Client: This bacterial antitoxin offers a strand edge flanked by helices, with greasy and charged side chains close together. How does a binder satisfy backbone hydrogen bonds, nonpolar surface and charge at once?

Target: MTTKFIGMKEFRANIATYTKRAKELNVRFVIIKKNVPVLEVYPIDEKEFVLEKLKKDVAKAREQAMEGKVYTQKEILAEFGLS

Starting minibinder: SEDDDYYFTRMRSLDPDIPFDLVKALSKDGKSAAVVLITEDEDGIRVKEAGFDLDNATLDMRFEEKDGKLYLIFTTTNKDDGSEDEVTFPLTQQ

The two are predicted to dock like this:
């Protein structure tokens, strides 16, 4: 996956365009503000999404001893009303 | 409408003062979207979510700063009458 840099002003004016371009071209955009990287935008697959959610749920459970649930891809989409 | 019919895009903060991670799912037909925002503050990790019906609406996203606090705002605009609906996610500790 190729990394490309864009300025924060350009990104803020064209968020939807760059989000779409990241997916279409398989590009990781790094957004720069005053020569400092502040954001990154890139496509992920469903396995990456589930894994990131799982990592966060485990970390939260360790800190707060609260209920943590492991979500499948289908459960995540259903929770967000995407099916 | 199938569970595998979505595109996923990640937007992650690289600013250690404003740590957040956003995943957006967009259906391939463009008629629905969802977002999951993960933030971290002194009290731990927070997860916020929203879903959007885009069958007759468009979705836009922007950042706003208000009273020194940063927000991520999602706006749906109805295609027929231009009415707007907003979902606001704080990115900094409230």
């Amino acid at each position: 996956m190729t990394t490309k840099f864009i300025g924060m002003k350009e990104f803020r004016a064209n968020i939807a365009t760059y989000t779409k371009r990241a997916k279409e071209l398989n590009v990781r955009f790094v957004i720069i503000k005053k020569n400092v990287p502040v954001l990154e935008v890139y496509p992920i697959d469903e396995k990456e999404f589930v894994l990131e959610k799982l990592k966060k749920d485990v970390a939260k459970a360790r800190e707060q001893a609260m209920e943590g649930k492991v979500y499948t891809q289908k459960e995540i989409l259903a929770e967000f009303g995407l099916s | 409408s199938e569970d595998d019919d979505y595109y996923f895009t990640r937007m992650r903060s690289l600013d250690p003062d404003i740590p957040f991670d956003l995943v957006k799912a967009l259906s391939k037909d463009g008629k629905s979207a969802a977002v999951v925002l993960i933030t971290e503050d002194e009290d731990g990790i927070r997860v916020k979510e929203a879903g959007f019906d885009l069958d007759n609406a468009t979705l836009d996203m922007r950042f706003e700063e208000k009273d020194g606090k940063l927000y991520l705002i999602f706006t749906t605009t109805n295609k027929d009458d231009g009415s707007e609906d907003e979902v606001t996610f704080p990115l900094t500790q409230q």

Consultant: The starting design pairs its first strand with the target's Glu40, Tyr42 and Ile44, and every substitution we discuss is in that binder. All structures and binding effects here are computed, not measured.

Client: What does p.Tyr7Val + p.Arg12Gln do on that strand?

Consultant: Predicted affinity is lower. In the parent sequence, Tyr7 rests against target Lys23 and Arg12 forms a salt bridge with target Glu40. Valine is shorter and glutamine uncharged, but the variant has no reliable placement to show which matters.

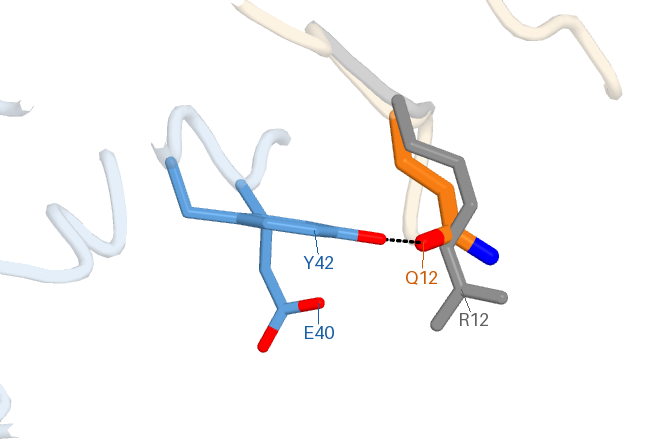
Binder p.Arg12Gln near target Glu40 and Tyr42, with the old side chain gray, the new one orange and target residues blue. Each close-up shows one of several predicted models, with close polar atoms joined by dashes; the text goes by what most predictions agree on, which may be fewer bonds.

Client: And p.Arg10Asn + p.Phe63Asp?

Consultant: That is expected to hurt. Binder Arg10 hydrogen-bonds to target Tyr42 and pairs with Glu52, while Phe63, on the fifth strand, covers target Met8, Ile15 and Leu39. The new arrangement is uncertain, though aspartate seems poorly suited to such a greasy patch.

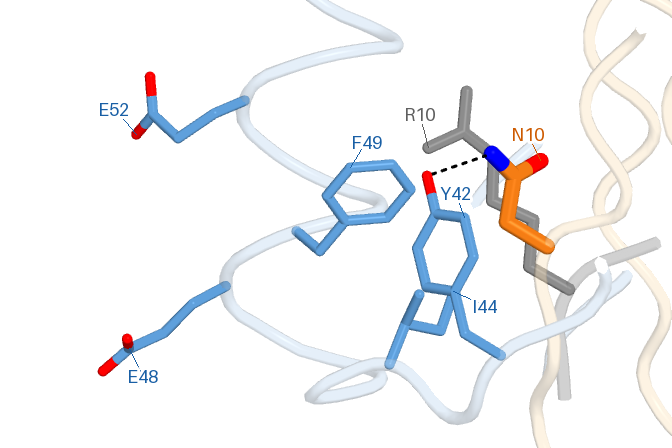
Binder p.Arg10Asn near target Tyr42, Ile44 and Glu52.

Client: What about p.Phe8Met + p.Ser13Thr + p.Ala33Asp?

Consultant: Computed binding goes down. Binder Met8 keeps the backbone bond to target Ile44 but loses the ring's contact with Phe49. Binder position 13 still only grazes the target, and 33 stays clear. The binder also shifts, taking Phe63 off target Met8 and Leu39, which may contribute.

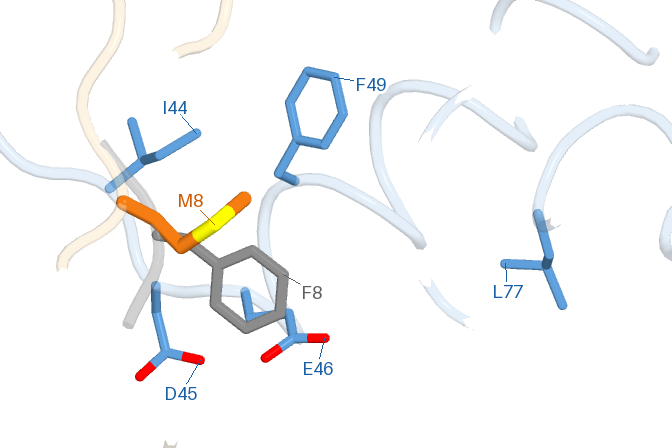
Binder p.Phe8Met near target Ile44, Glu46 and Phe49.

Client: How does p.Ser1Tyr + p.Ser13Gly fare?

Consultant: Predicted affinity is much lower, with no dependable bound structure. Binder Ser1 has no lasting contact and Ser13 just brushes target Val38 and Leu39, so contacts explain little. Glycine might loosen the end of the pairing strand.

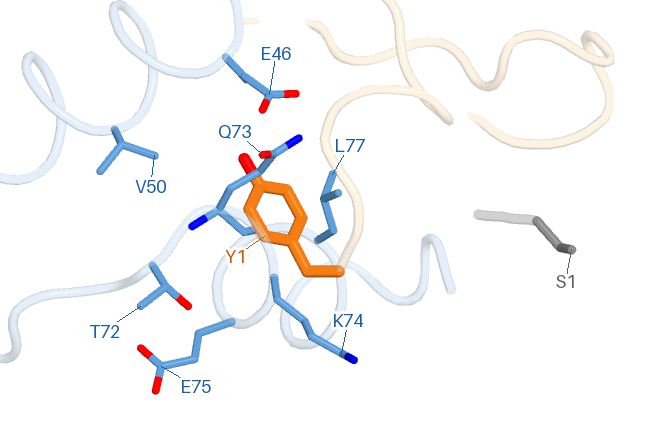
Binder p.Ser1Tyr, overlaid on the parent's pose, near target Glu46 and Leu77.

Client: Take p.Asp4Ser + p.Phe63His.

Consultant: The pair is expected to hurt, and its placement is uncertain. Losing the binder's loop residue Asp4 should ease repulsion from target Glu46, so I suspect histidine, a more polar ring than the one covering target Met8, Ile15 and Leu39.

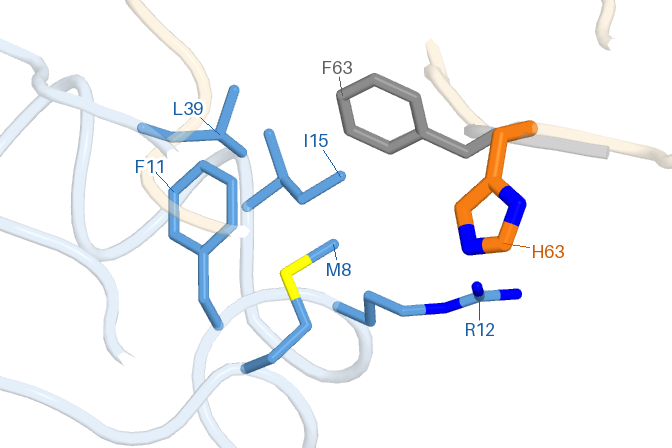
Binder p.Phe63His, overlaid on the parent's pose, near target Met8, Ile15 and Leu39.

Client: What happens with p.Thr9Val + p.Thr88Glu?

Consultant: Computed binding goes up, and this becomes the parent sequence. Binder Val9 touches target Thr19 as threonine does, but a methyl replacing the hydroxyl may be easier to bury. Binder position 88 makes no stable contact either way, and the pose moves, so the cause stays open.

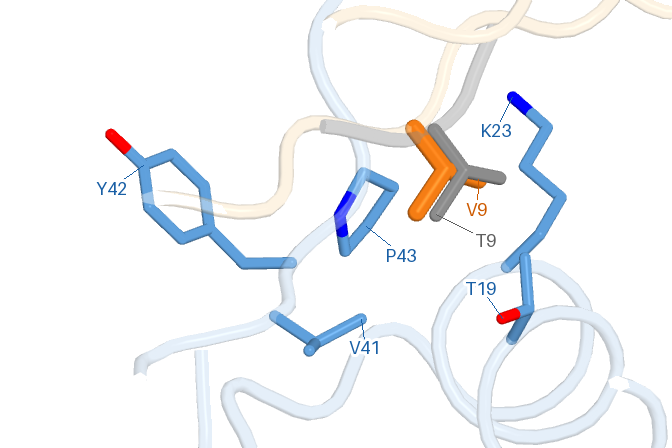
Binder p.Thr9Val near target Thr19, Val41 and Tyr42.

Client: And p.Leu14Glu + p.Phe63Thr?

Consultant: Predicted affinity is far lower. The binder's loop residue Leu14 lies against target Pro37 through Glu40, and Phe63 is another nonpolar contact. No trustworthy pose emerges, but both become polar, and glutamate could repel target Glu40.

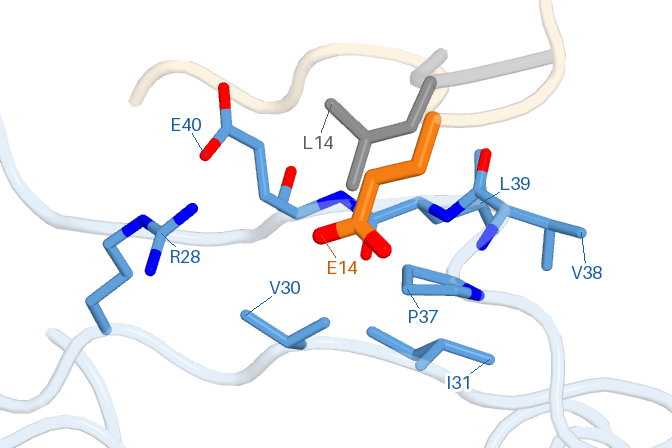
Binder p.Leu14Glu, overlaid on the parent's pose, near target Pro37, Val38, Leu39 and Glu40.

Client: What of p.Arg10Glu + p.Met61Trp?

Consultant: This is expected to hurt badly, and the geometry is unresolved. Binder position 10 trades its salt bridge to target Glu52 for a like charge. Tryptophan may also be too bulky where binder Met61 meets target Ile15.

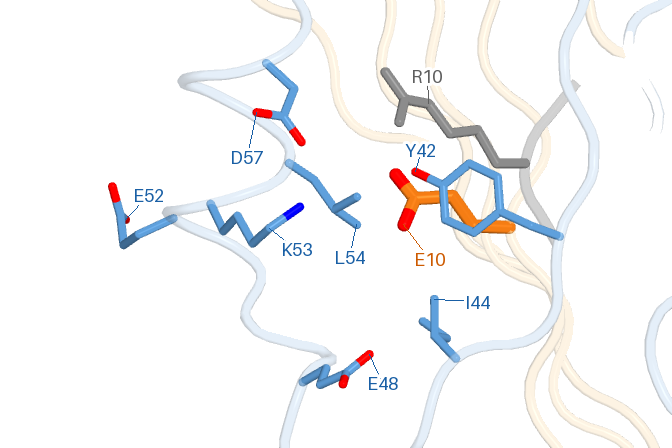
Binder p.Arg10Glu near target Tyr42 and Glu52.

Client: Consider p.Ala34Leu + p.Ile38Gln + p.Gly44Gln.

Consultant: Computed binding goes down sharply. The binder moves, its third-strand position 38 loses target Lys56, and Leu34 finds no partner. Binder Gln44 gains a hydrogen bond to target Tyr71, apparently too little to compensate.

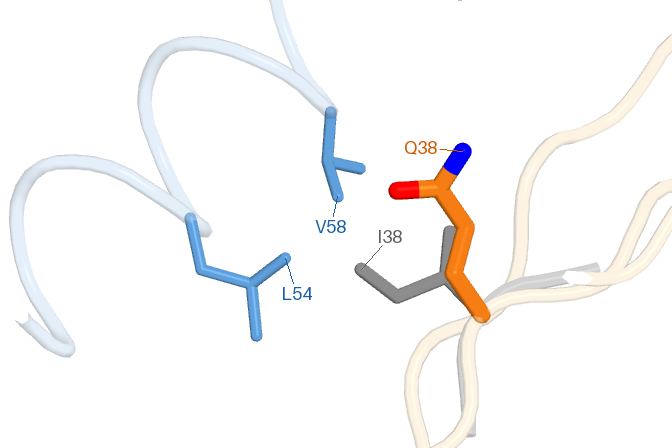
Binder p.Ile38Gln, with the parent overlaid on the new pose, near target Leu54 and Val58.

Client: How about p.Tyr6Asp + p.Arg12Gln?

Consultant: Predicted affinity is lower. Binder position 6 has no persistent contact in this parent or the variant. In a shifted pose, Gln12 keeps its backbone bond to target Glu40 and hydrogen-bonds to Tyr42, which probably cannot replace the lost salt bridge.

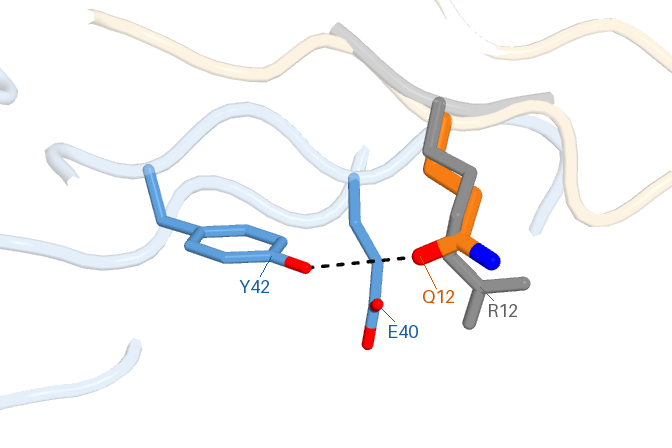
Binder p.Arg12Gln near target Glu40 and Tyr42.

Client: And p.Phe8Met + p.Ile38Met?

Consultant: Computed binding is about unchanged, so the parent sequence stays. Binder position 8 lets go of target Phe49, and 38 of target Lys56. Neither contact looks essential here.

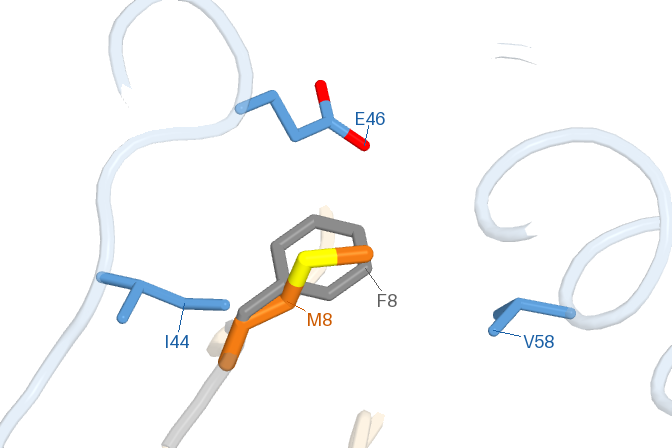
Binder p.Phe8Met, with the parent overlaid on the new pose, near target Ile44 and Glu46.

Client: What does p.Arg10Ser + p.Gly51Glu give?

Consultant: It is expected to hurt. Binder Ser10 retains backbone pairing with target Tyr42 but reaches neither Ile44 nor Glu52, and Glu51 on the binder stays unengaged. The pose adjusts and binder Met11 gains target Leu39, yet arginine's length and charge seem to be missed.

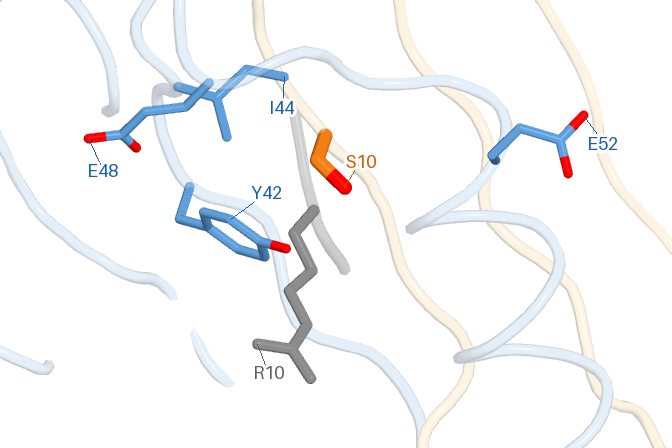
Binder p.Arg10Ser near target Tyr42, Ile44 and Glu52.

Client: What about p.Phe8Lys + p.Ala34Ser + p.Met61Phe?

Consultant: Predicted affinity is higher, and all three enter the parent sequence. Binder Lys8 exchanges ring packing for a salt bridge with target Glu46, while Ser34 remains out of contact. Where Met61 touches only target Ile15, Phe61 spans Met8, Phe11, Arg12, Ile15 and Leu39. As the pose shifts, binder Phe63 cedes target Ile15 and Leu39, and Tyr7 gains target Lys20 and Glu24. Charge matching and fuller coverage may both contribute.

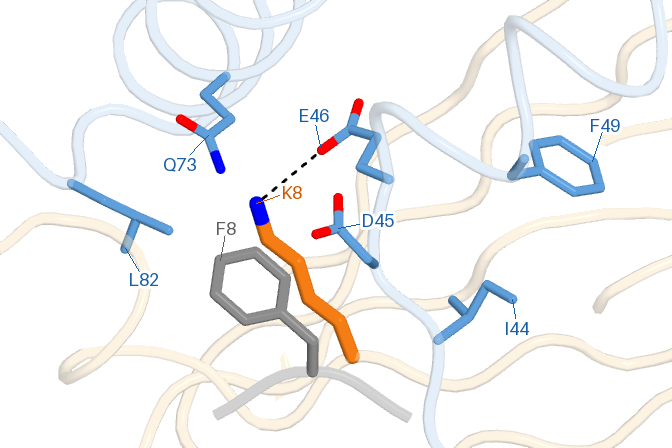
Binder p.Phe8Lys near target Ile44, Glu46 and Phe49.

Client: And p.Arg12Gln + p.Ala50Val on that background?

Consultant: Computed binding goes down a long way. Binder Gln12 holds only the backbone bond to target Glu40, losing the packing and salt bridge, and position 50 has no steady partner before or after. All three trials with Gln12 point toward arginine, although none tests it alone.

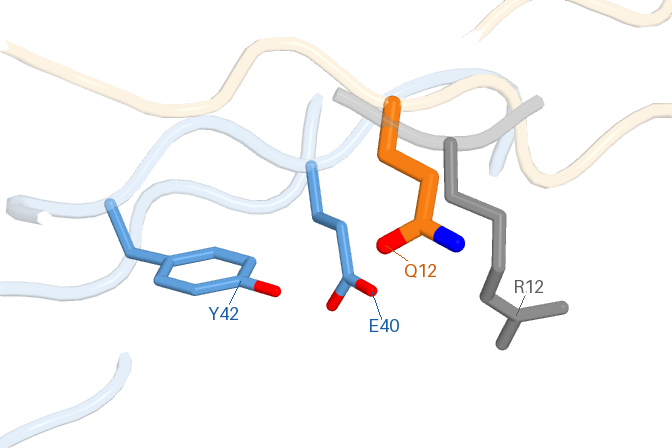
Binder p.Arg12Gln near target Glu40 and Tyr42.

Client: How does p.Tyr7Trp + p.Leu26Trp do?

Consultant: It is expected to hurt. Binder Trp7 loses target Lys20 and tyrosine's hydrogen bond to Glu24. On the binder's second strand, position 26 leaves target Ala16 and reaches Lys20 and Lys23. The added bulk may drive the accompanying shift, which pulls binder Val9 off target Val41 and Tyr42.

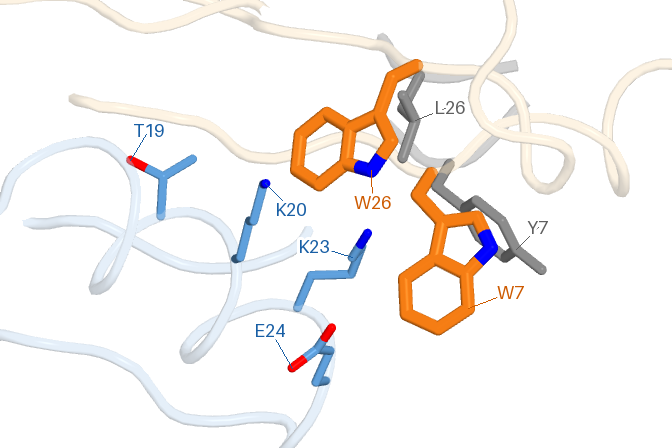
Binder p.Tyr7Trp + p.Leu26Trp, with the parent overlaid on the new pose, near target Thr19, Lys20, Lys23 and Glu24.

Client: What of p.Val35Ile + p.Val36Leu?

Consultant: Computed binding goes up, making this the parent sequence. On the binder's third strand, Val36 only skims target Phe49, whereas the longer leucine settles against Glu46. Binder Ile35, like valine, stays off the target, and Glu42 gains a backbone hydrogen bond with target Lys60. A snugger fit is plausible.

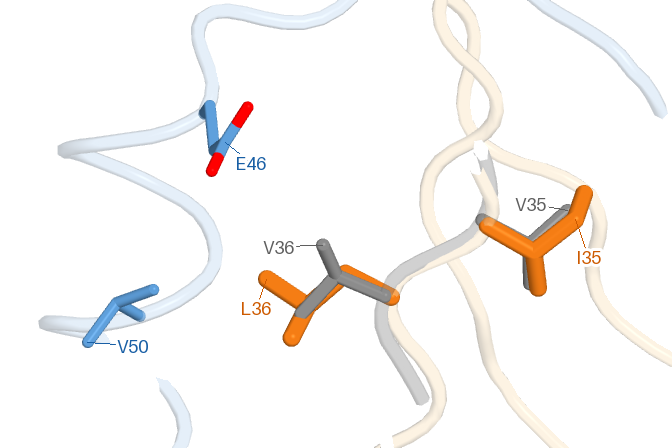
Binder p.Val35Ile + p.Val36Leu, with the parent overlaid on the new pose, near target Glu46 and Val50.

Client: And p.Leu14Phe + p.Glu42Asp + p.Val47Ile?

Consultant: Predicted affinity is lower. Binder Phe14 keeps leucine's partners and position 47 remains out of contact. In a binder loop, Asp42 loses the backbone hydrogen bond with target Lys60. That loss or a poorer fit of the ring could be responsible.

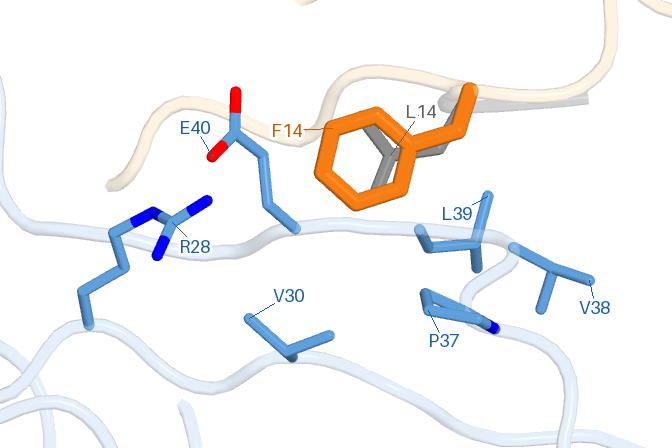
Binder p.Leu14Phe near target Pro37, Val38, Leu39 and Glu40.

Client: Which design comes out best overall?

Consultant: The one carrying p.Phe8Lys + p.Thr9Val + p.Ala34Ser + p.Val35Ile + p.Val36Leu + p.Met61Phe + p.Thr88Glu. Its predicted affinity is far higher than the start's, and its interface is modelled with confidence.

Its sequence: SEDDDYYKVRMRSLDPDIPFDLVKALSKDGKSASILLITEDEDGIRVKEAGFDLDNATLDFRFEEKDGKLYLIFTTTNKDDGSEDEVEFPLTQQ

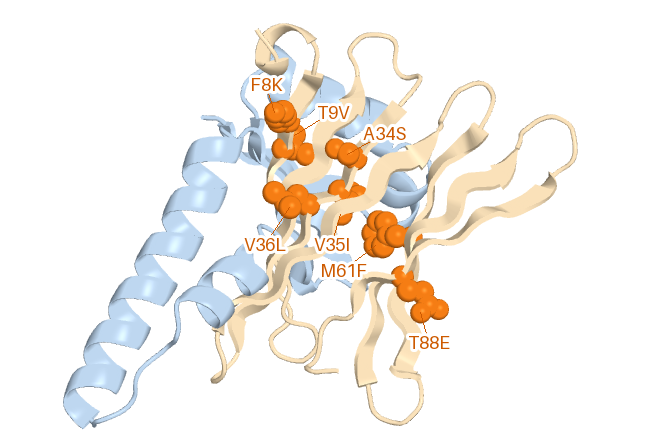
The whole final complex, with the target pale blue, the binder pale orange and side chains that differ from the start as orange spheres.

Client: So what does this target want?

Consultant: The predictions favor a strand paired with the target's edge, with long, positive side chains at binder positions 8, 10 and 12 meeting target Glu46, Glu52 and Glu40. Between them, binder Val9 and Met11 supply nonpolar packing. They also favor binder Tyr7 bonding to target Glu24, leucines at binder 14 and 36, and phenylalanine at binder 61 over the target's Met8, Phe11, Ile15 and Leu39.

They disfavor removing the binder's charge at 10 or 12, polar residues at 14 or 63, and tryptophan at 7, 26 or 61. Since substitutions always come in groups, each preference remains an inference.